Scientist: The target is an SRPBCC family protein from Actinomycetes: MSRPLRRDDAVEASVVVRAAPAAVRAVVADPLRFPEWSPECVRVTWLDAHRFRGWNRRGLGVWCTTARVVAREPDEFAFVVRLLGRDFTRWSYRTQPHPDGTLLTEEVRMCLDLPVPVRAFEVALMGVRDRRADLQRNLEQCLRRIRDVVEGSQASASTAASSGES

The starting design is a 66-residue minibinder: MEIEIEVSKEDLGDGSTIYILRLYARPPDSDRSILVAEFIVLAKDDELSEERILRRFREAFEEVLA

Computed backbone of the complex, before any changes:
């Protein structure tokens, strides 16, 4: 069994997106769109101006979380996910200028040691015994999908502008 | 510490079943169980049964606590 995730452990990945930082930031800072790129998130609804509810699925498991937005900076959107009545993970999207566009970094950081009941859920229903490696793969997939979404929007906008009527 | 898993189910009418698993813990110095976790399982057709879900969790707990 791989070493379980501990409080303050973090997993992160990055991708270069061919768009301006503000364009990338606008996409990733909209939790209602998370299902477009997350392999786990199915639906998001806002509870109020700062909190949202997420419904998630992976394998045979379904779970519901709430999250609180903790950063709304031009270069960072971050939120803390609660699970089982506790702060569970901190997720962030960071943007930095890059010669080819924007360097987008996604990070998940543990707020506590991964609880035994959650580890059992991961094994029993998700088929995941190494959640650290699993999260790494998930982040990389999310980032590729976000890049596709942003770059697809840029191509569509460019096509419309070229046609001369907008 | 004694661990008890309670399972309830609801058929959704489209061949899917929702199982709700409630995990209770009873500390050795207490006669009361407290709810420590609640899990939702979505299964299609005959993918899972209550017995198979309980077995998966029992085995998973043995594995993660080893």
């Amino acid at each position: 069994m791989s070493r379980p995730l501990r409080r303050d452990d973090a997993v992160e990945a990055s991708v270069v997106v061919r768009a301006a930082p503000a364009a990338v930031r606008a996409v990733v800072a909209d939790p209602l769109r998370f299902p477009e790129w997350s392999p786990e998130c199915v639906r998001v609804t806002w509870l109020d101006a700062h909190r949202f509810r997420g419904w998630n699925r992976r394998g045979l498991g379904v779970w519901c979380t709430t999250a609180r937005v903790v950063a709304r900076e031009p270069d960072e959107f971050a939120f803390v996910v609660r699970l089982l009545g506790r702060d569970f993970t901190r997720w962030s999207y960071r943007t930095q200028p890059h010669p080819d566009g924007t360097l987008l970094t996604e990070e998940v950081r543990m707020c506590l040691d991964l609880p035994v009941p959650v580890r059992a859920f991961e094994v029993a229903l998700m088929g995941v015994r190494d959640r650290r490696a699993d999260l790494q793969r998930n982040l990389e997939q999310c980032l590729r999908r976000i890049r596709d979404v942003v770059e697809g929007s840029q191509a569509s906008a460019s096509t419309a502008a070229s046609s001369g009527e907008s | 510490m004694e661990i008890e898993i309670e399972v309830s189910k609801e058929d959704l009418g489209d061949g899917s079943t929702i199982y709700i698993l409630r995990l209770y813990a009873r500390p050795p110095d207490s006669d009361r169980s407290i709810l420590v976790a609640e899990f939702i399982v979505l299964a299609k057709d005959d993918e899972l049964s209550e017995e198979r879900i309980l077995r998966r969790f029992r085995e998973a707990f043995e594995e993660v606590l080893a």

Where do they meet?

Colleague: The binder's third strand pairs with the target backbone at L60 and V62, and its helix lies against the target helix spanning V116 to L125. Structures and outcomes alike come from computer predictions, with nothing measured.

Scientist: Each step edits the best design so far, the parent. Binder helix residue F57 touches target A120, F121, A124 and L125. How does F57→Y do?

Colleague: It is predicted to outperform the parent and replaces it. The ring keeps target A120 and F121 and adds a hydrogen bond to the P117 backbone, while binder V64 gains target A120. The new hydroxyl probably anchors the ring.

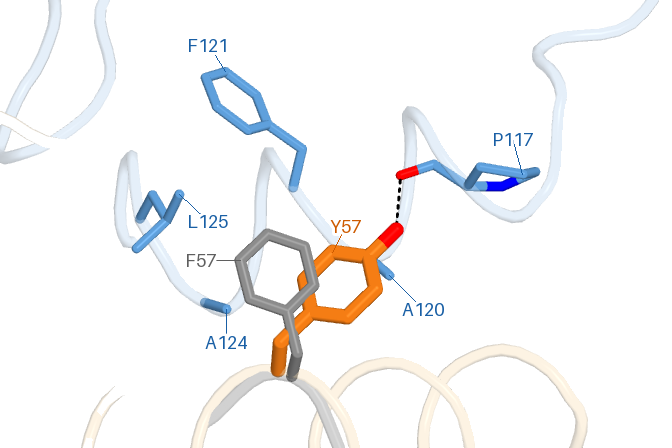
F57→Y near target P117, A120 and F121, with the old side chain gray, the new one orange and target residues blue. Here and below, any dashes link polar atoms that lie close in one sampled model; some don't hold up in repeat predictions, and the text doesn't count them.

Scientist: How does L21→F rank? That second-strand leucine has no steady target contact.

Colleague: Below the parent in predicted binding. Phenylalanine makes no steady contact either, and binder Y57 gains target A124, so the contacts don't explain the drop.

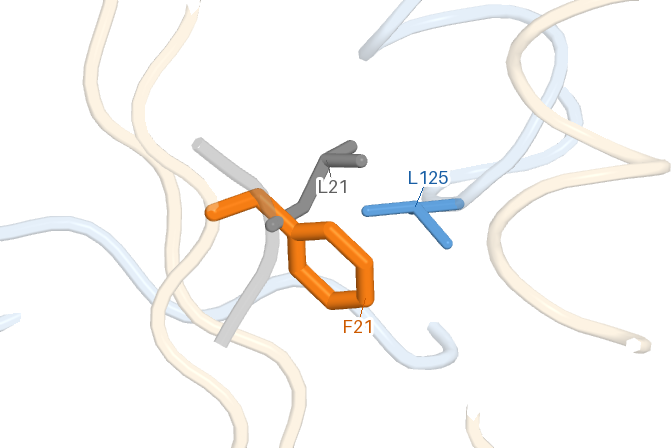
L21→F near target L125.

Scientist: Is R32→E, in a loop clear of the target, better, worse or the same?

Colleague: About the same in the model, so the parent stays. Glutamate also makes no lasting contact, probably why reversing the charge matters little.

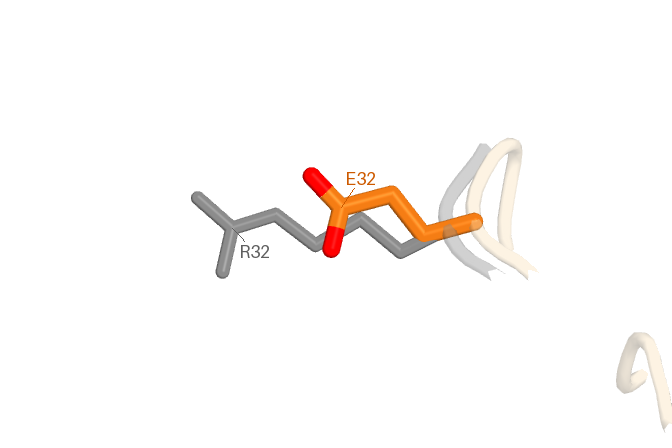
R32→E, with no target residue close enough to draw.

Scientist: V41, in the third strand, touches target L125. Does V41→M improve or spoil binding?

Colleague: It is predicted to spoil it badly. Methionine still reaches L125, but binder I40 loses its side-chain contact with target V62, and binder L42 its backbone hydrogen bond to target L60. The longer side chain may pry the strands apart.

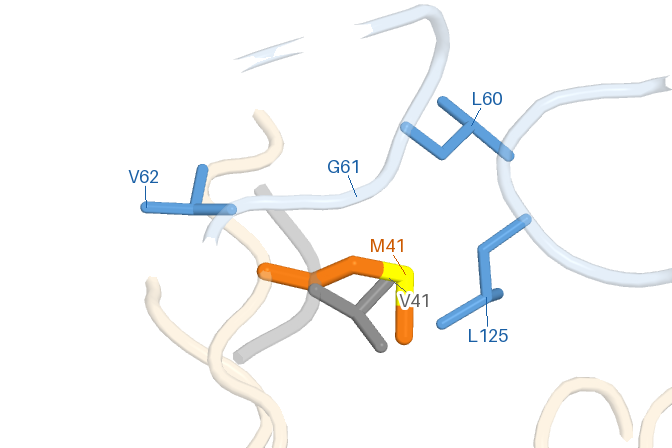
V41→M near target L60, G61, V62 and L125.

Scientist: Next door, L42 makes that bond to target L60 and touches target V62. What about L42→I?

Colleague: It is expected to match the parent, which stays. Both interactions survive, plausibly because the backbone bond doesn't depend on which of these similar side chains is present.

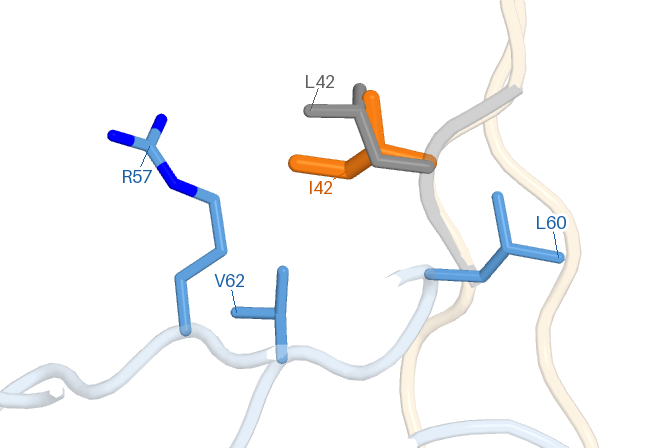
L42→I near target R57, L60 and V62.

Scientist: Where does V41→P rank, replacing the valine against target L125?

Colleague: Far below the parent, with no reliable docking predicted. Proline lacks an amide hydrogen and constrains the backbone, so it probably distorts the pairing strand.

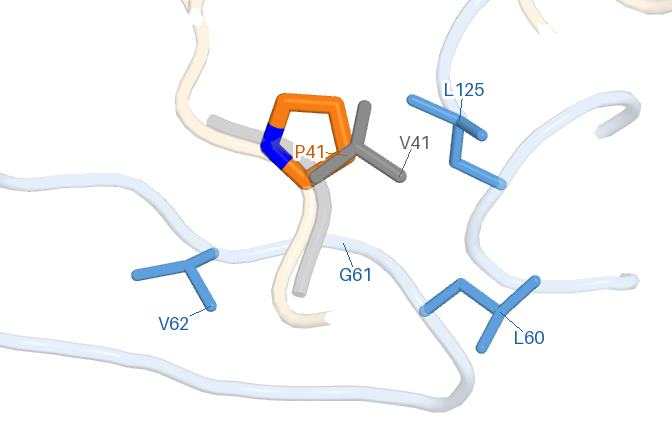
V41→P near target L60, G61, V62 and L125.

Scientist: Helix residue V64 touches target R119 and A120, and its backbone hydrogen-bonds to R119. How does V64→W compare?

Colleague: Much worse in the prediction, and the binder's placement becomes uncertain. Tryptophan is probably too bulky where the helices meet.

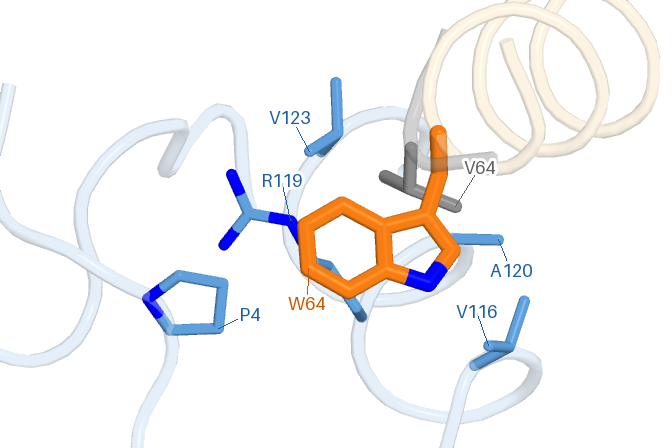
V64→W near target V116, R119, A120 and V123.

Scientist: L23, in the second strand, rests against target P117. Does L23→R help or hurt?

Colleague: It is expected to hurt greatly, leaving no convincing complex. A long, charged side chain likely suits this nonpolar spot poorly.

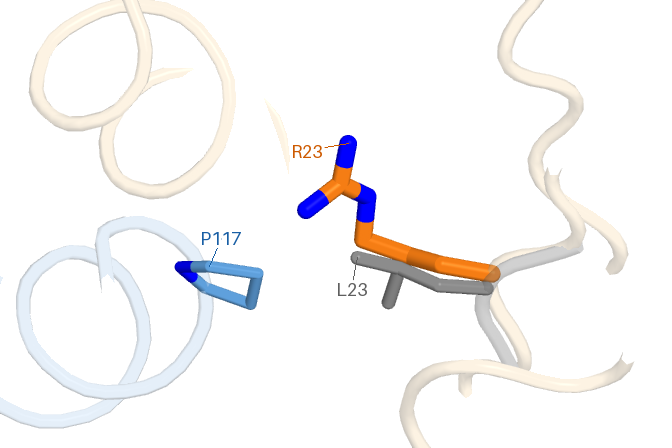
L23→R laid onto the earlier design's pose, near target P117.

Scientist: Now F39→L + R56→M + E63→D + L65→N. F39 touches target P117 and F121, R56 hydrogen-bonds to target A124's backbone, E63 forms a salt bridge with target R129, and L65 touches target V116. How do they fare?

Colleague: Together they are predicted to underperform the parent by far. Binder L39 loses target P117, and M56 only grazes A124, without the hydrogen bond. D63 and N65 keep their partners, and binder V41 gains target L60. The losses may explain it, but no substitution is isolated.

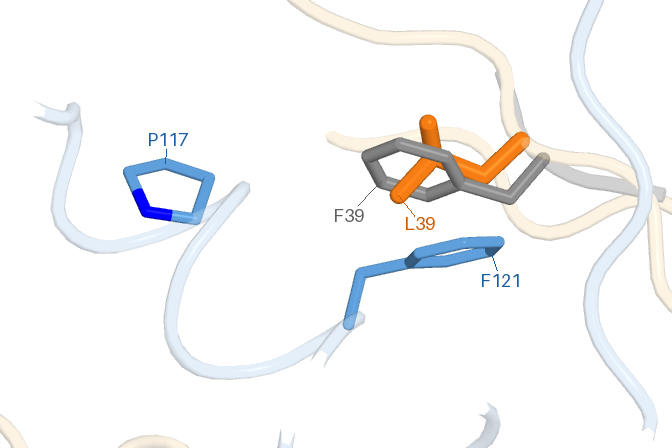
F39→L near target P117 and F121.

Scientist: Y57 bonds to target P117's backbone and touches A120 and F121. Where does Y57→Q rank?

Colleague: Far below the parent, with no dependable binding position modelled. Glutamine can hydrogen-bond, but probably cannot replace the ring's broad nonpolar surface.

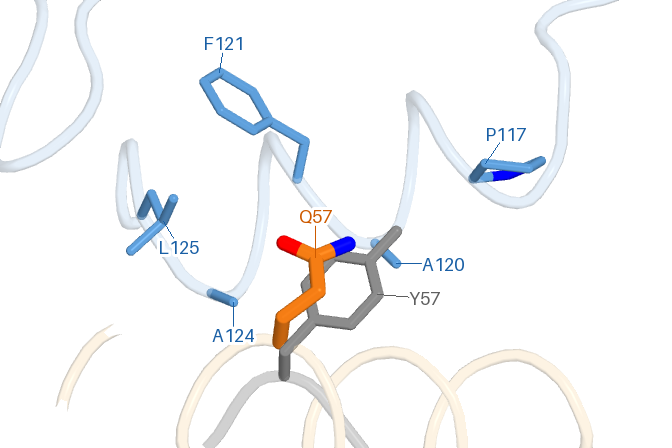
Y57→Q near target P117, A120 and F121.

Scientist: Take F39→V + R56→W + A60→M + E63→F. Binder A60 sits against target A120, V123 and A124, and the others contact target P117, F121, A124 and R129. Better or worse?

Colleague: Far worse by prediction, with no settled arrangement. Crowding between the helices and removal of the salt bridge are both plausible causes, but can't be separated.

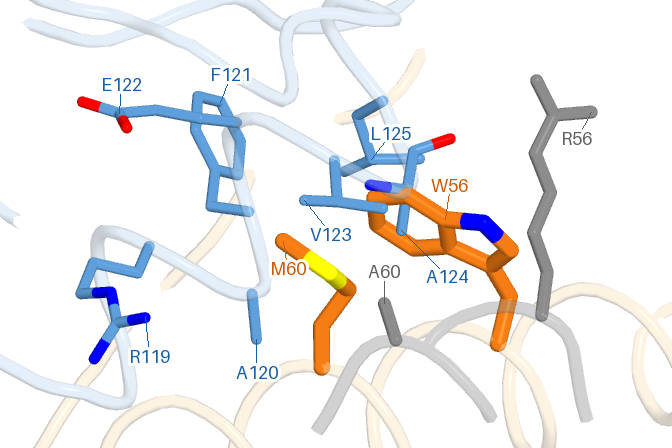
A60→M and R56→W laid onto the earlier design's pose, near target A120, V123 and A124.

Scientist: What does V36→I + R56→M + A60→L + F61→N do? V36 brushes target L84, R56 and A60 meet target A124, and F61 covers target V116, P117 and A120.

Colleague: It is expected to spoil binding severely, and the docking is unreliable. Enlarging the alanine or making the phenylalanine polar could each disrupt the helix contact, though neither is tested alone.

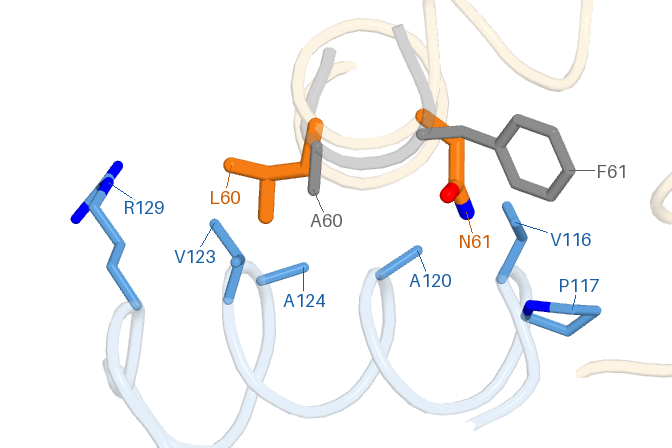
A60→L and F61→N laid onto the earlier design's pose, near target V116, P117, A120 and V123.

Scientist: How about Y57→W, another aromatic in place of the tyrosine against target P117, A120 and F121?

Colleague: It is predicted to fall far short of the parent, with no trustworthy fit. The site seems sized for a single ring, and tryptophan cannot put a hydrogen-bond donor where tyrosine does.

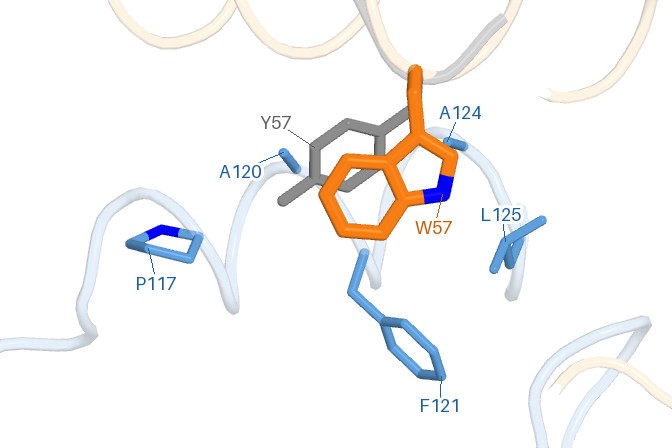
Y57→W near target P117, A120 and F121.

Scientist: How does E10→V + I40→L + L48→W + R58→E rank? I40 touches target W55 and V62 and pairs with V62's backbone, loop residue L48 skims target L60, and the other two have no steady contact.

Colleague: Above the parent in predicted binding, so all four carry forward. Binder L40 keeps the same partners, W48 lies properly against target L60, and V10 and E58 still make no steady contact. Tryptophan's larger surface may help, but the credit belongs to the set.

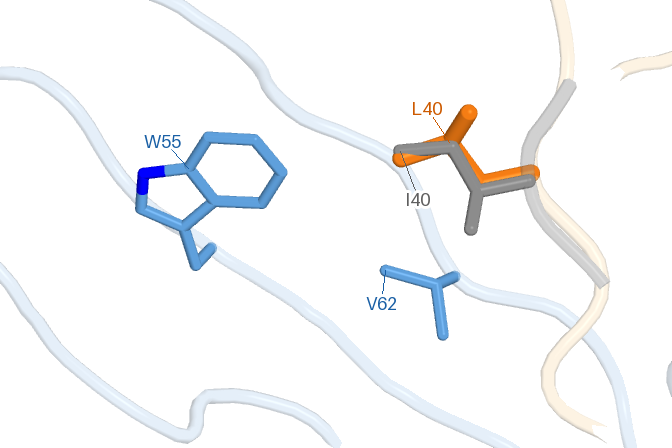
I40→L near target W55 and V62.

Scientist: Consider A37→V + V41→M + W48→M + Y57→F. A37 touches target L84, V41 target L60 and L125, W48 target L60, and Y57 the target helix. What is the verdict?

Colleague: Much worse, as modelled, with no clear docking. V41→M already hurt alone, and Y57→F removes the hydroxyl that helped, so both are suspects.

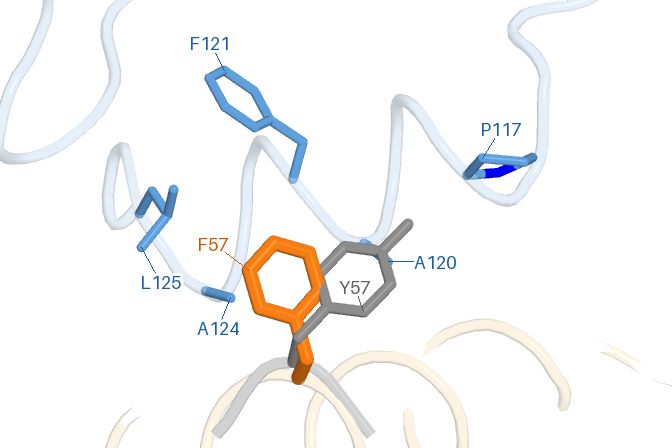
Y57→F near target P117, A120 and F121.

Scientist: Does L23→V, at the leucine touching target P117, improve or spoil things?

Colleague: It is predicted to improve binding and becomes the parent. Valine has no steady target contact, but binder A37 now reaches P117. A smaller nonpolar residue may let the sheet settle closer, which also fits arginine's poor showing.

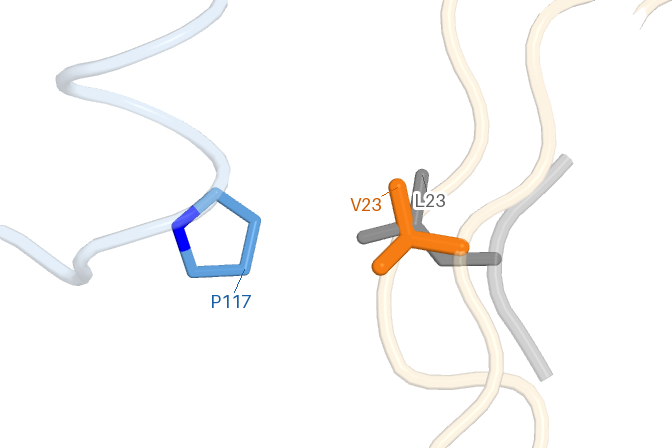
L23→V near target P117.

Scientist: I3, in the first strand, has no steady target contact. How does I3→Y compare?

Colleague: It is expected to roughly match the parent, which stays. Tyrosine grazes target P117 while binder A37 loses that contact, perhaps an even trade.

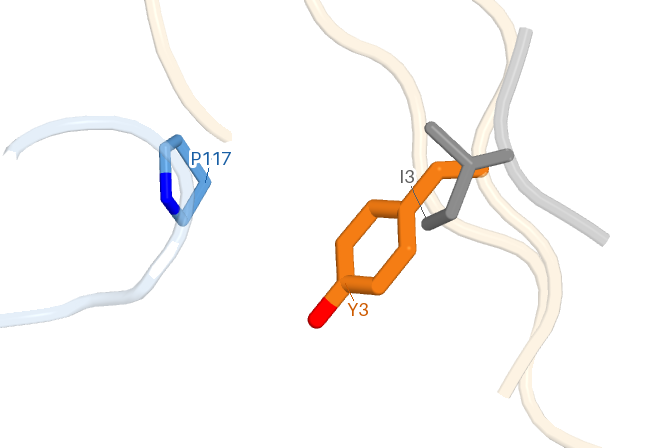
I3→Y near target P117.

Scientist: Where does L21→I + E38→W + Y57→D + F61→L rank? L21 brushes target L125, E38 brushes target L84, and Y57 and F61 both meet target P117 and A120.

Colleague: Far below the parent, with no credible complex predicted. Removing two rings and placing a charge against a nonpolar surface is a likely cause, though the individual effects are unknown.

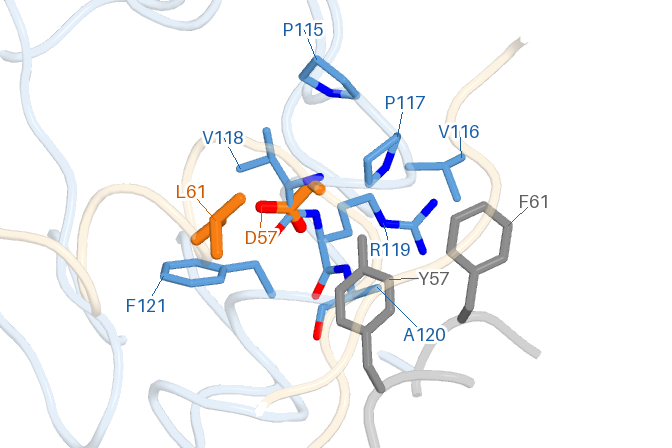
Y57→D and F61→L laid onto the earlier design's pose, near target V116, P117, A120 and F121.

Scientist: Which design comes out best?

Colleague: The one carrying E10→V + L23→V + I40→L + L48→W + F57→Y + R58→E. It is predicted to bind far better than the start, with a confidently modelled interface: MEIEIEVSKVDLGDGSTIYILRVYARPPDSDRSILVAEFLVLAKDDEWSEERILRRYEEAFEEVLA

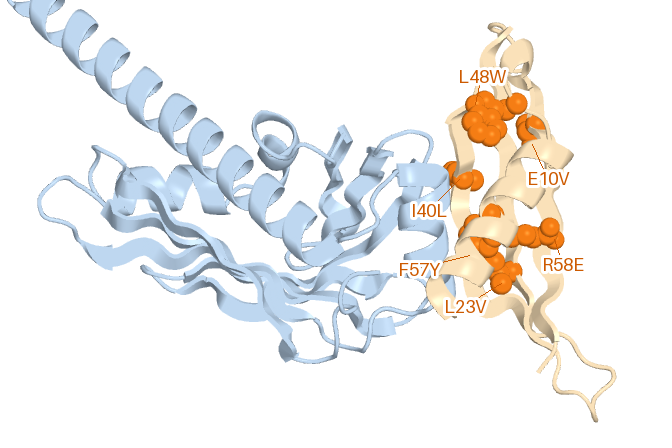
The final complex, with the target pale blue, the binder pale orange and side chains that differ from the start as orange spheres.

Scientist: So what does this target want from a binder?

Colleague: The predictions favor an undistorted strand, with binder L40 and L42 pairing to the target backbone at V62 and L60, and compact V41 between them. Isoleucine also serves at 42. Against the target helix, they favor tyrosine at binder 57, offering both a ring and a hydrogen bond to P117, and a small nonpolar residue at 23.

The best design also has aromatic F39 and F61 around target P117, W48 on target L60, small A37 by target L84, and A60, V64 and L65 along the target helix. Binder R56 and E63 supply polar links to target A124 and R129. Apart from V64, these were changed only in groups, so their individual needs are less certain.

The predictions argue against methionine or proline at binder 41, phenylalanine at 21, arginine at 23, tryptophan at 64, and glutamine or tryptophan at 57.